Biochemist: The target is a bacterial HTH marR-type domain-containing protein: MNPRRAGHEVAWTFLTNHALVLLCLARNPEARMRDVASSVGITERAVQKIVADLEEAGYLTRSRDGRRNRYALHPNTPLRHPLECHKNADSLLALVLEPSK

The starting design is a 79-residue minibinder: SPKNMSRKERVEQYNMLIDMLVDTIAYILREYEDEEDEEEYESIMEAAGKADEDDPEELEKIKDMLIDLLIKMLKKLNQ

Predicted complex (target, then binder):
């Protein structure tokens, strides 16, 4: 089985892989990238590229706390697409950080 | 072996090698948890995430770092 395809049984999903990686790190700021990759269903190399993209765009900061990376999220950074840019990342992060009532 | 490969051919080959090396190293790390190797692997992968996937010189550096790590890991396994 190709690891890049493990866990993909739906025809499509609403969120891009960039959004899914950001949400994984919101739930677990000390996640190993191998675990994020498994959760999203893409390669670890793809996750690292996405994390670099997110860091460059100002959505997260990577730091090392002891032997493990820690990812600080920046929820007040505007979303990038013209349809979304009136909202900040906190609107996206609400999917995982605020329980549904 | 060195032929006068085009830039595009070098990019394709190095990316393929990197993917193979990453798969192999990740398999060994899941089997033999070694904190020092894990730290080095994560550092290399962070650099890989920032590398220009169309720049063969950057890709070659990532490939070389992964090869060096794999060799060290395999030497430990043979002890």
């Amino acid at each position: 089985m190709n690891p890049r395809r493990a866990g993909h049984e739906v025809a499509w999903t609403f969120l891009t892989n960039h959004a899914l990686v950001l949400l994984c790190l919101a739930r677990n700021p000390e996640a190993r990238m191998r675990d994020v990759a498994s959760s999203v269903g893409i390669t670890e190399r793809a996750v690292q590229k996405i994390v670099a993209d997110l860091e460059e765009a100002g959505y997260l900061t990577r730091s090392r706390d002891g032997r493990r990376n820690r990812y600080a999220l920046h929820p007040n950074t505007p979303l990038r697409h013209p349809l979304e840019c009136h909202k900040n990342a906190d609107s996206l992060l609400a999917l995982v950080l605020e329980p549904s009532k | 072996s060195p032929k006068n490969m085009s830039r595009k051919e070098r990019v394709e080959q190095y990316n393929m090698l990197i993917d193979m090396l990453v798969d192999t190293i990740a398999y060994i790390l899941r089997e033999y948890e070694d904190e020092e190797d894990e730290e080095e692997y994560e550092s290399i992968m962070e650099a890989a995430g920032k590398a220009d996937e169309d720049d063969p010189e950057e890709l070659e550096k990532i490939k070389d770092m992964l090869i060096d790590l794999l060799i060290k890991m395999l030497k430990k396994l043979n002890q």

How does it sit?

Structural biologist: The binder's first helix gathers Asn15, Ile18 and Asp19 around target Arg45. Its second helix runs past target Arg32, Arg34, Glu44, Gln48, Arg62 and Arg67, offering mostly glutamates, along with Tyr41 and Met45. All structures and binding effects here are computed, not measured, and may be mistaken.

Biochemist: Binder Arg30, in the first helix, has no steady contact with the target. What is the net effect of Arg30Asp?

Structural biologist: A predicted gain in binding, so this candidate becomes the current lead. Asp30 forms a salt bridge with target Arg34. Reversing the charge probably turns an unwelcome neighbour of that arginine into a partner.

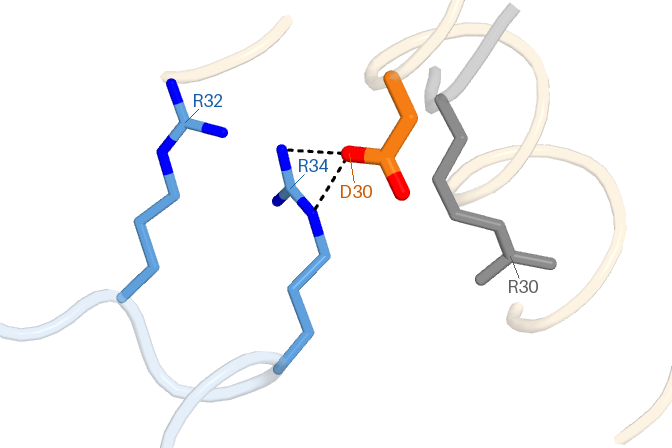
Arg30Asp near target Arg32 and Arg34, with the old side chain gray, the new one orange and target residues blue. In every panel, a dashed line is a polar contact in that particular model; some don't hold up in repeat predictions, and the text doesn't count them.

Biochemist: Binder Glu35, in the second helix, rests against target Arg67 and pairs with its charge. What happens with Glu35Asp?

Structural biologist: Predicted binding stays put, and the lead keeps Glu35. Aspartate makes the same contacts, suggesting that either acid can reach this loop arginine.

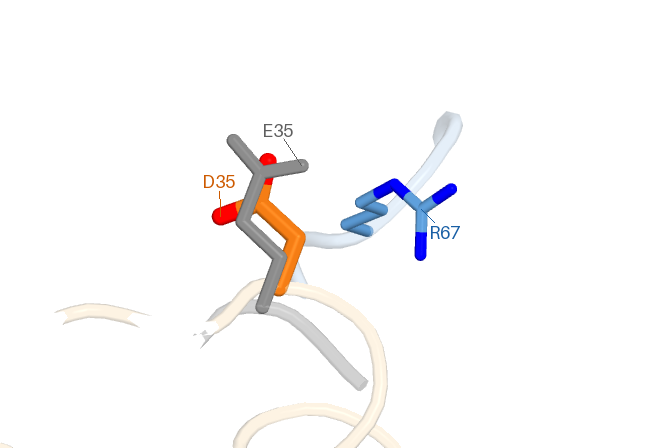
Glu35Asp beside target Arg67.

Biochemist: Binder Ile18 leans on target Arg45, while Glu53, in a loop, grazes target Arg45 and Lys49. Would you expect Ile18Tyr with Glu53Leu to help?

Structural biologist: No, they should hinder engagement badly, and both are dropped. No reliable bound arrangement emerges. Tyrosine may crowd Arg45, and leucine removes an acid near positive charges, but their effects can't be separated.

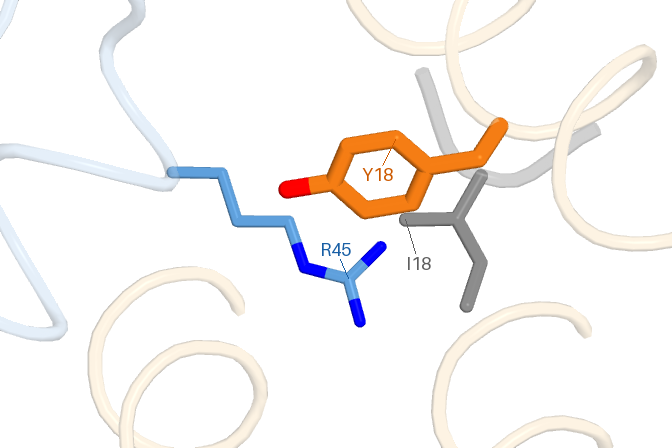
Ile18Tyr beside target Arg45.

Biochemist: In the binder's second helix, Glu36 has no lasting contact and Ser43 only brushes target Arg64. Would Glu36Asp with Ser43Asp bind better or worse than the current lead?

Structural biologist: Better, by prediction, and both carry forward. Asp36 forms a salt bridge with target Arg67, as does binder Glu39, and Asp43 pairs with target Arg64. Matching acids to these arginines plausibly helps, though neither mutation can take sole credit.

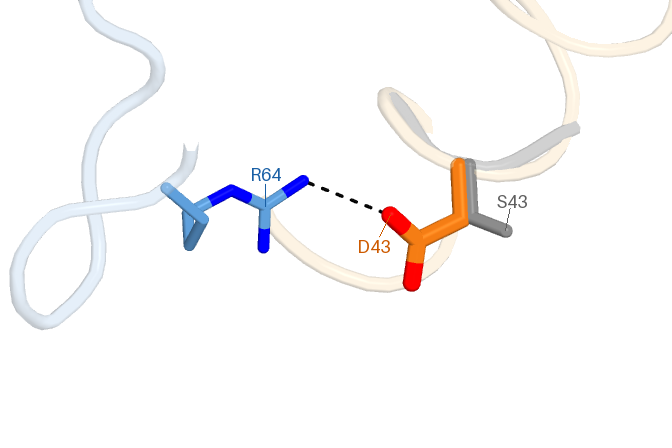
Ser43Asp beside target Arg64.

Biochemist: Binder Glu38 bridges target Arg32 and Arg34. Glu46 pairs with target Arg62 near the like-charged Glu55, and Gly49 skims target Gln48, Lys49 and Ala52. Do Glu38Tyr, Glu46Tyr and Gly49Asn together favour binding?

Structural biologist: They strongly disfavour it in the prediction, so the lead stands. The complex is too uncertain to read contacts from. Losing acids while adding bulk along one helix could explain that.

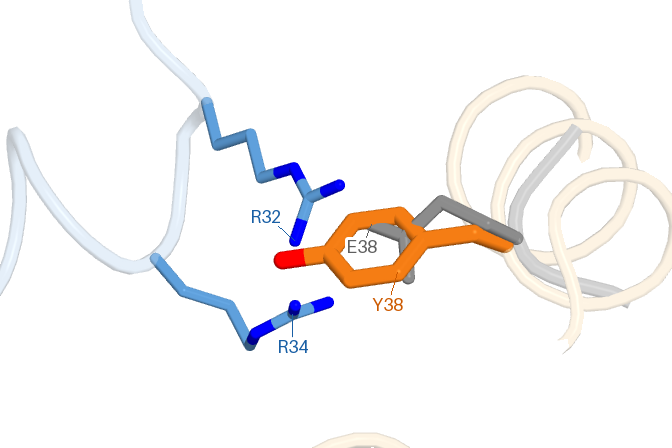
Glu38Tyr overlaid on the earlier design's pose, with target Arg32 and Arg34.

Biochemist: Binder Glu39 pairs with target Arg67, and Asp43 with target Arg64. Glu42 hydrogen-bonds to target Gln48 and Asn69, close to the target's Glu44. What is the net effect of Glu39Trp, Glu42Tyr and Asp43Trp?

Structural biologist: A predicted loss, and none is kept. Trp39 lies against Arg64 and Arg67, Trp43 against Arg64, and Tyr42 touches Asn69 and hydrogen-bonds to target Arg62. Binder Glu46 gains a salt bridge to Arg64, while Glu38 loses its bridge to target Arg32. Aromatic packing seems a poor substitute for charge pairing here.

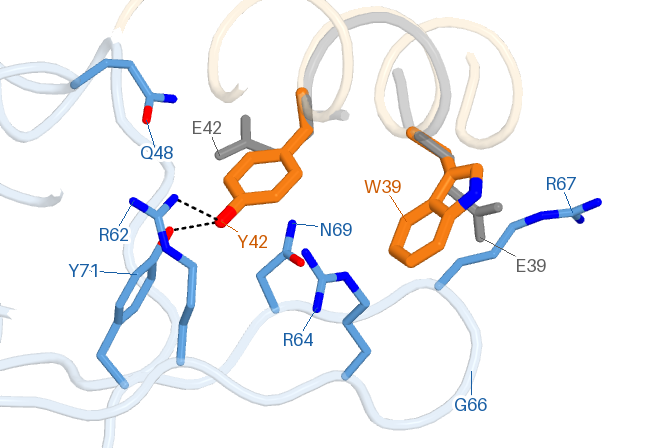
Glu42Tyr and Glu39Trp among target Gln48, Arg62, Arg64, Arg67 and Asn69.

Biochemist: What happens if that same Glu39, paired with target Arg67, changes alone in Glu39Gln?

Structural biologist: Predicted binding goes down, so Glu39 stays. Gln39 rests on target Arg64 without the Arg67 salt bridge. Binder Glu38 also lets go of target Arg32, and Met45 of target Glu44. Glutamine is nearly the same size as glutamate, which points to the charge as what matters.

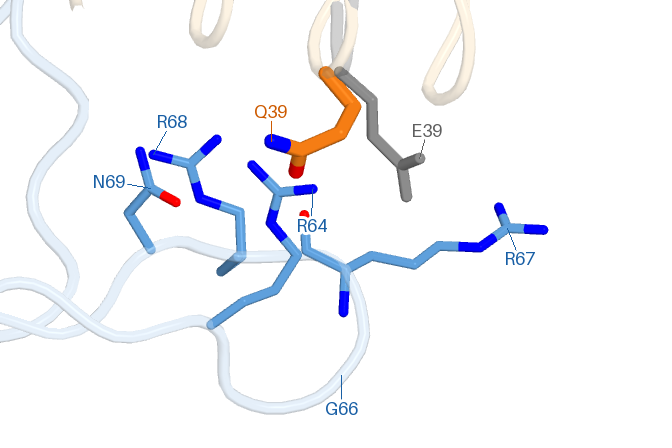
Glu39Gln near target Arg64, Arg67 and Asn69.

Biochemist: Binder Gly49 lightly touches target Gln48, Lys49 and Ala52, and Leu59, in the third helix, just reaches target Arg45. Should Gly49Val with Leu59Lys help?

Structural biologist: No, they should hinder it greatly, and the lead is unchanged. The binder finds no convincing placement. Valine may not fit where glycine approaches the target's helix, and lysine may repel Arg45. Gly49Asn also appeared in a poor candidate, but neither glycine mutation is seen alone.

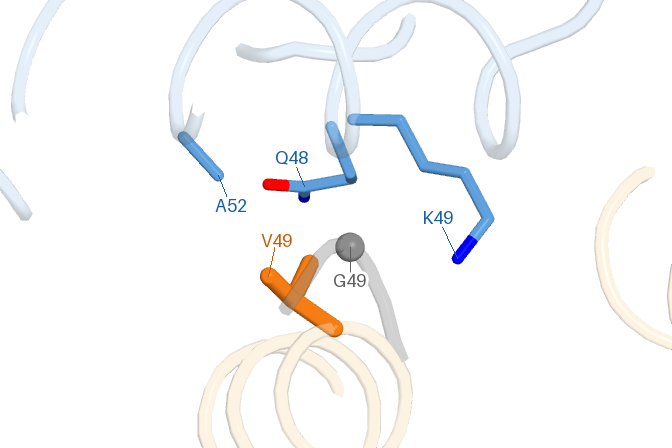
Gly49Val facing target Gln48, Lys49 and Ala52.

Biochemist: Binder Glu35 pairs with target Arg67, and Glu42 bonds to target Gln48 and Asn69. Is Glu35Asp with Glu42Asp better or worse?

Structural biologist: Neither; the prediction is about the same, and the lead stays. Asp35 touches Arg67 without a salt bridge, Asp42 only grazes target Arg64 and Asn69, and binder Leu29 settles against target Arg34. The hydrogen bonds from Glu42 may be dispensable, or their loss offset by less repulsion from target Glu44.

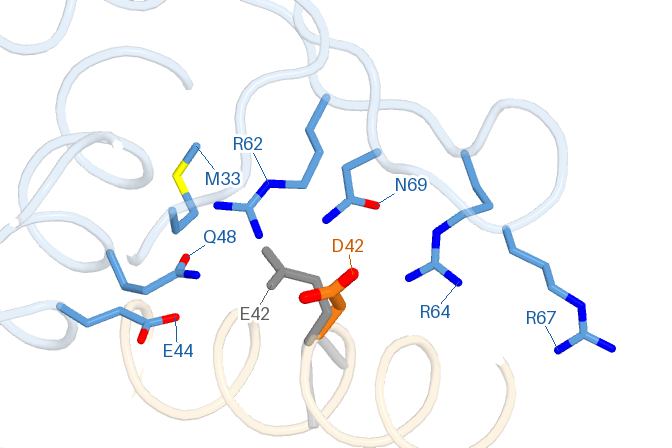
Glu42Asp among target Glu44, Gln48, Arg64 and Asn69.

Biochemist: Binder Glu46 lies against target Arg62 in a salt bridge, with target Glu55 nearby. Does Glu46Phe favour or disfavour binding?

Structural biologist: It is predicted to disfavour it and is set aside. Phe46 contacts Glu55 and Arg62, while binder Met45 loses touch with target Glu44. A bulky ring may sit awkwardly between charged side chains and nudge the helix.

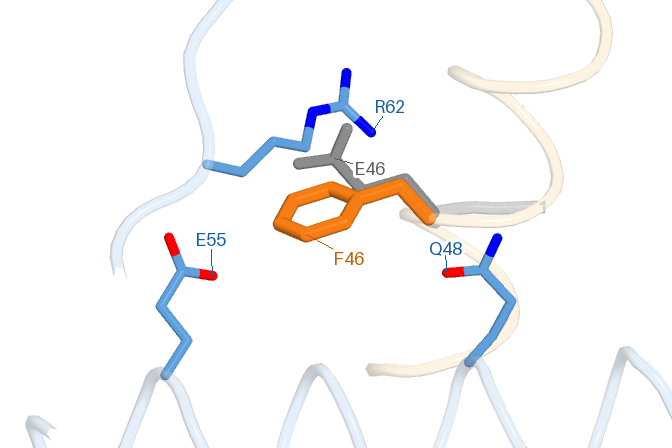
Glu46Phe near target Gln48, Glu55 and Arg62.

Biochemist: Binder Val22, in the first helix, makes no steady contact. Glu42 bonds to target Gln48 and Asn69 beside Glu44, and Glu53 now pairs with target Arg45. What is the net effect of Val22Ile, Glu42Ser and Glu53Asp?

Structural biologist: A computed gain, and all three join the lead. Ile22 reaches Arg45, although binder Met45 leaves it. Ser42 keeps the Asn69 hydrogen bond without placing an acid beside Glu44. Asp53 bridges target Arg45 and Lys49, and binder Ala48 and Ala51 gain backbone hydrogen bonds to that lysine. Any of these could contribute.

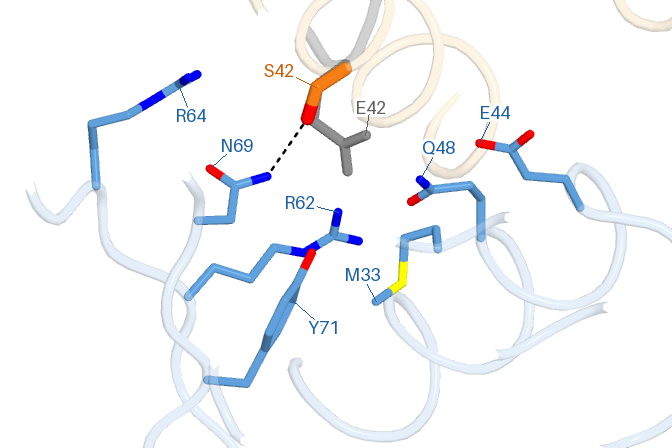
Glu42Ser among target Glu44, Gln48, Arg62 and Asn69.

Biochemist: Binder Asn15 hydrogen-bonds to target Arg45, partly through backbone. Asp36 pairs with target Arg67, and Lys50 with target Glu55. What happens with Asn15Trp, Asp36Leu and Lys50Gln?

Structural biologist: Predicted binding falls sharply, so none survives. There is no trustworthy pose to inspect. Polar contacts at separate parts of the interface are disturbed together, so the cause can't be pinned down.

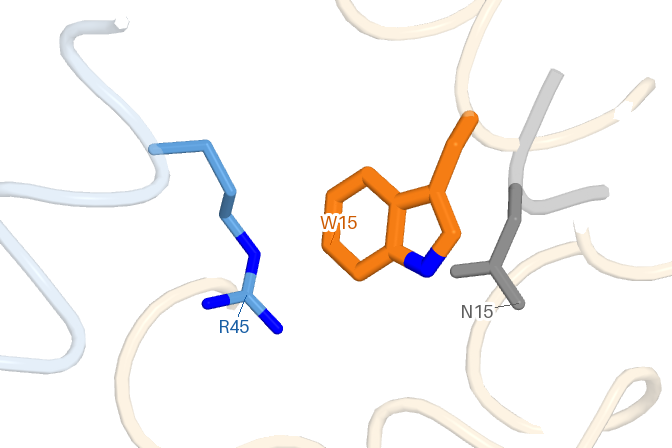
Asn15Trp beside target Arg45.

Biochemist: With binder Asn15 bonded to target Arg45, Ser42 bonded to target Asn69 and Glu46 against target Arg62, would Asn15His, Ser42Asn and Glu46Ser help?

Structural biologist: No, they should hinder engagement severely, and the lead holds. The docking is again uncertain. All the replacements are polar, but hydrogen bonds need the right reach and direction, which histidine or asparagine may lack here.

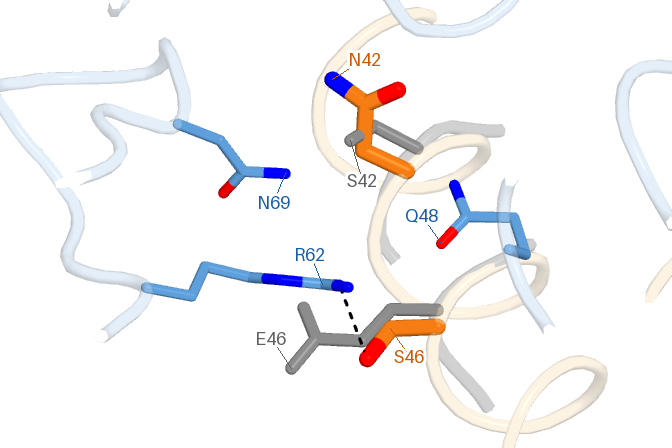
Glu46Ser and Ser42Asn near target Gln48, Arg62 and Asn69.

Biochemist: Binder Tyr41 lies against target Glu44 and hydrogen-bonds to it, while Ala51, in the loop, makes a backbone hydrogen bond to target Lys49. Is Tyr41Trp with Ala51Gly better or worse?

Structural biologist: Far worse, by prediction, and both are discarded. Trp41 and Gly51 keep those same interactions, so the contacts don't explain it. Ring size or a floppier loop is only a guess.

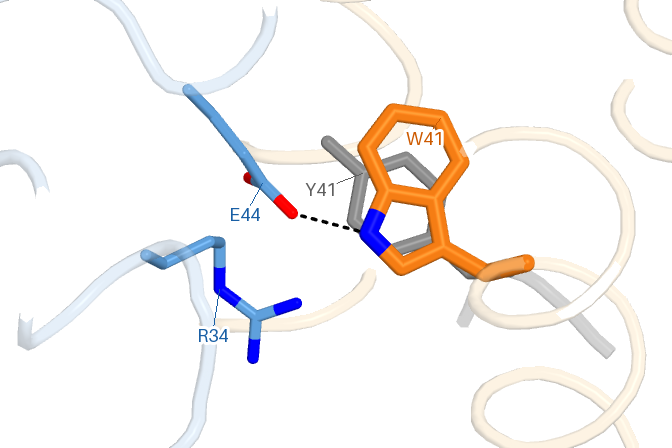
Tyr41Trp near target Arg34 and Glu44.

Biochemist: Binder Leu70, in the third helix, has no steady contact with the target. Does Leu70Lys favour or disfavour binding?

Structural biologist: It favours binding in the prediction and enters the lead. Lys70 makes no steady contact either, so the interface offers no explanation. The effect might lie within the binder itself.

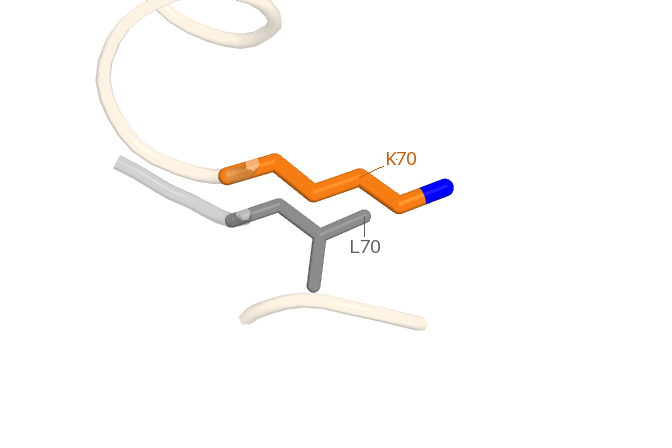
Leu70Lys, with no target residue near enough to draw.

Biochemist: Binder Lys50, at the end of the second helix, forms a salt bridge with target Glu55. What is the net effect of Lys50Phe?

Structural biologist: A large predicted loss, so Lys50 remains. No dependable complex results from this single mutation. The positive charge is probably important, which also fits the poor candidate containing Lys50Gln, though the ring's bulk could add to the cost.

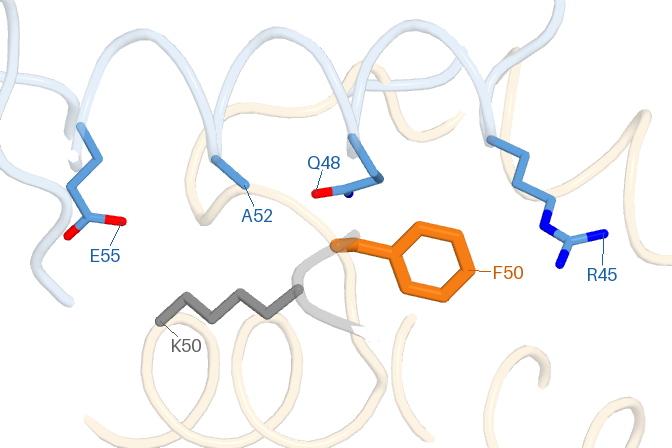
Lys50Phe overlaid on the earlier design's pose, with target Arg45, Gln48, Ala52 and Glu55.

Biochemist: Binder Glu46 pairs with target Arg62 while sitting near target Glu55. What happens with Glu46Ala?

Structural biologist: Predicted binding holds level, and the lead keeps Glu46. Ala46 only brushes target Gln48 and Arg62. Losing attraction and repulsion together may cancel out, which suggests that the trouble with Glu46Phe is bulk rather than the missing salt bridge.

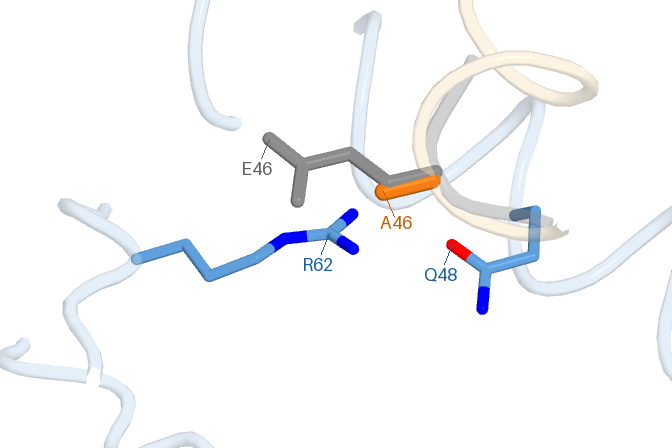
Glu46Ala near target Gln48 and Arg62.

Biochemist: Which design comes out best overall?

Structural biologist: The one carrying Val22Ile, Arg30Asp, Glu36Asp, Glu42Ser, Ser43Asp, Glu53Asp and Leu70Lys. It is predicted to bind far better than the start, with a confidently modelled interface.

Its sequence is: SPKNMSRKERVEQYNMLIDMLIDTIAYILDEYEDEDDEEEYSDIMEAAGKADDDDPEELEKIKDMLIDLKIKMLKKLNQ

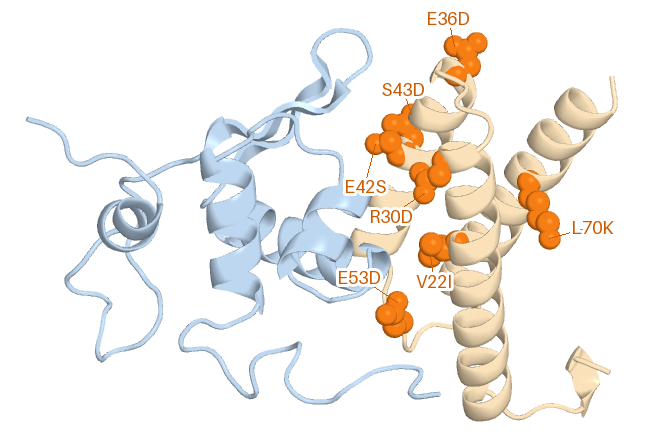
The whole final complex, with the target pale blue, the binder pale orange and side chains that differ from the start as orange spheres.

Biochemist: So what does this target want from a binder?

Structural biologist: The predictions favour acids placed against its many positive side chains. Binder Asp30 and Glu38 meet target Arg34, with Glu38 also reaching Arg32. Binder Glu35, Asp36 and Glu39 surround target Arg67, Asp43 meets target Arg64, and Asp19 and Asp53 meet target Arg45, with Asp53 also holding Lys49. Single mutations support the acids at 30 and 39 most directly, while 35 accepts either acid.

The target's own acids call for different partners: a lysine at binder position 50 for Glu55, and near Glu44 the hydrogen-bonding Tyr41 and perhaps a small, neutral residue at 42. Around target Arg45, the favoured design keeps Asn15 for hydrogen bonds and isoleucines at 18 and 22 for packing. Position 46 tolerates glutamate or alanine, and lysine is favoured at 70 for reasons the contacts don't reveal.

The predictions argue against neutralising Glu39, replacing Lys50 or putting a large ring at 46. More tentatively, because those mutations come in groups, they also discourage enlarging Gly49, replacing Asn15 and trading other interface acids for aromatic or greasy side chains.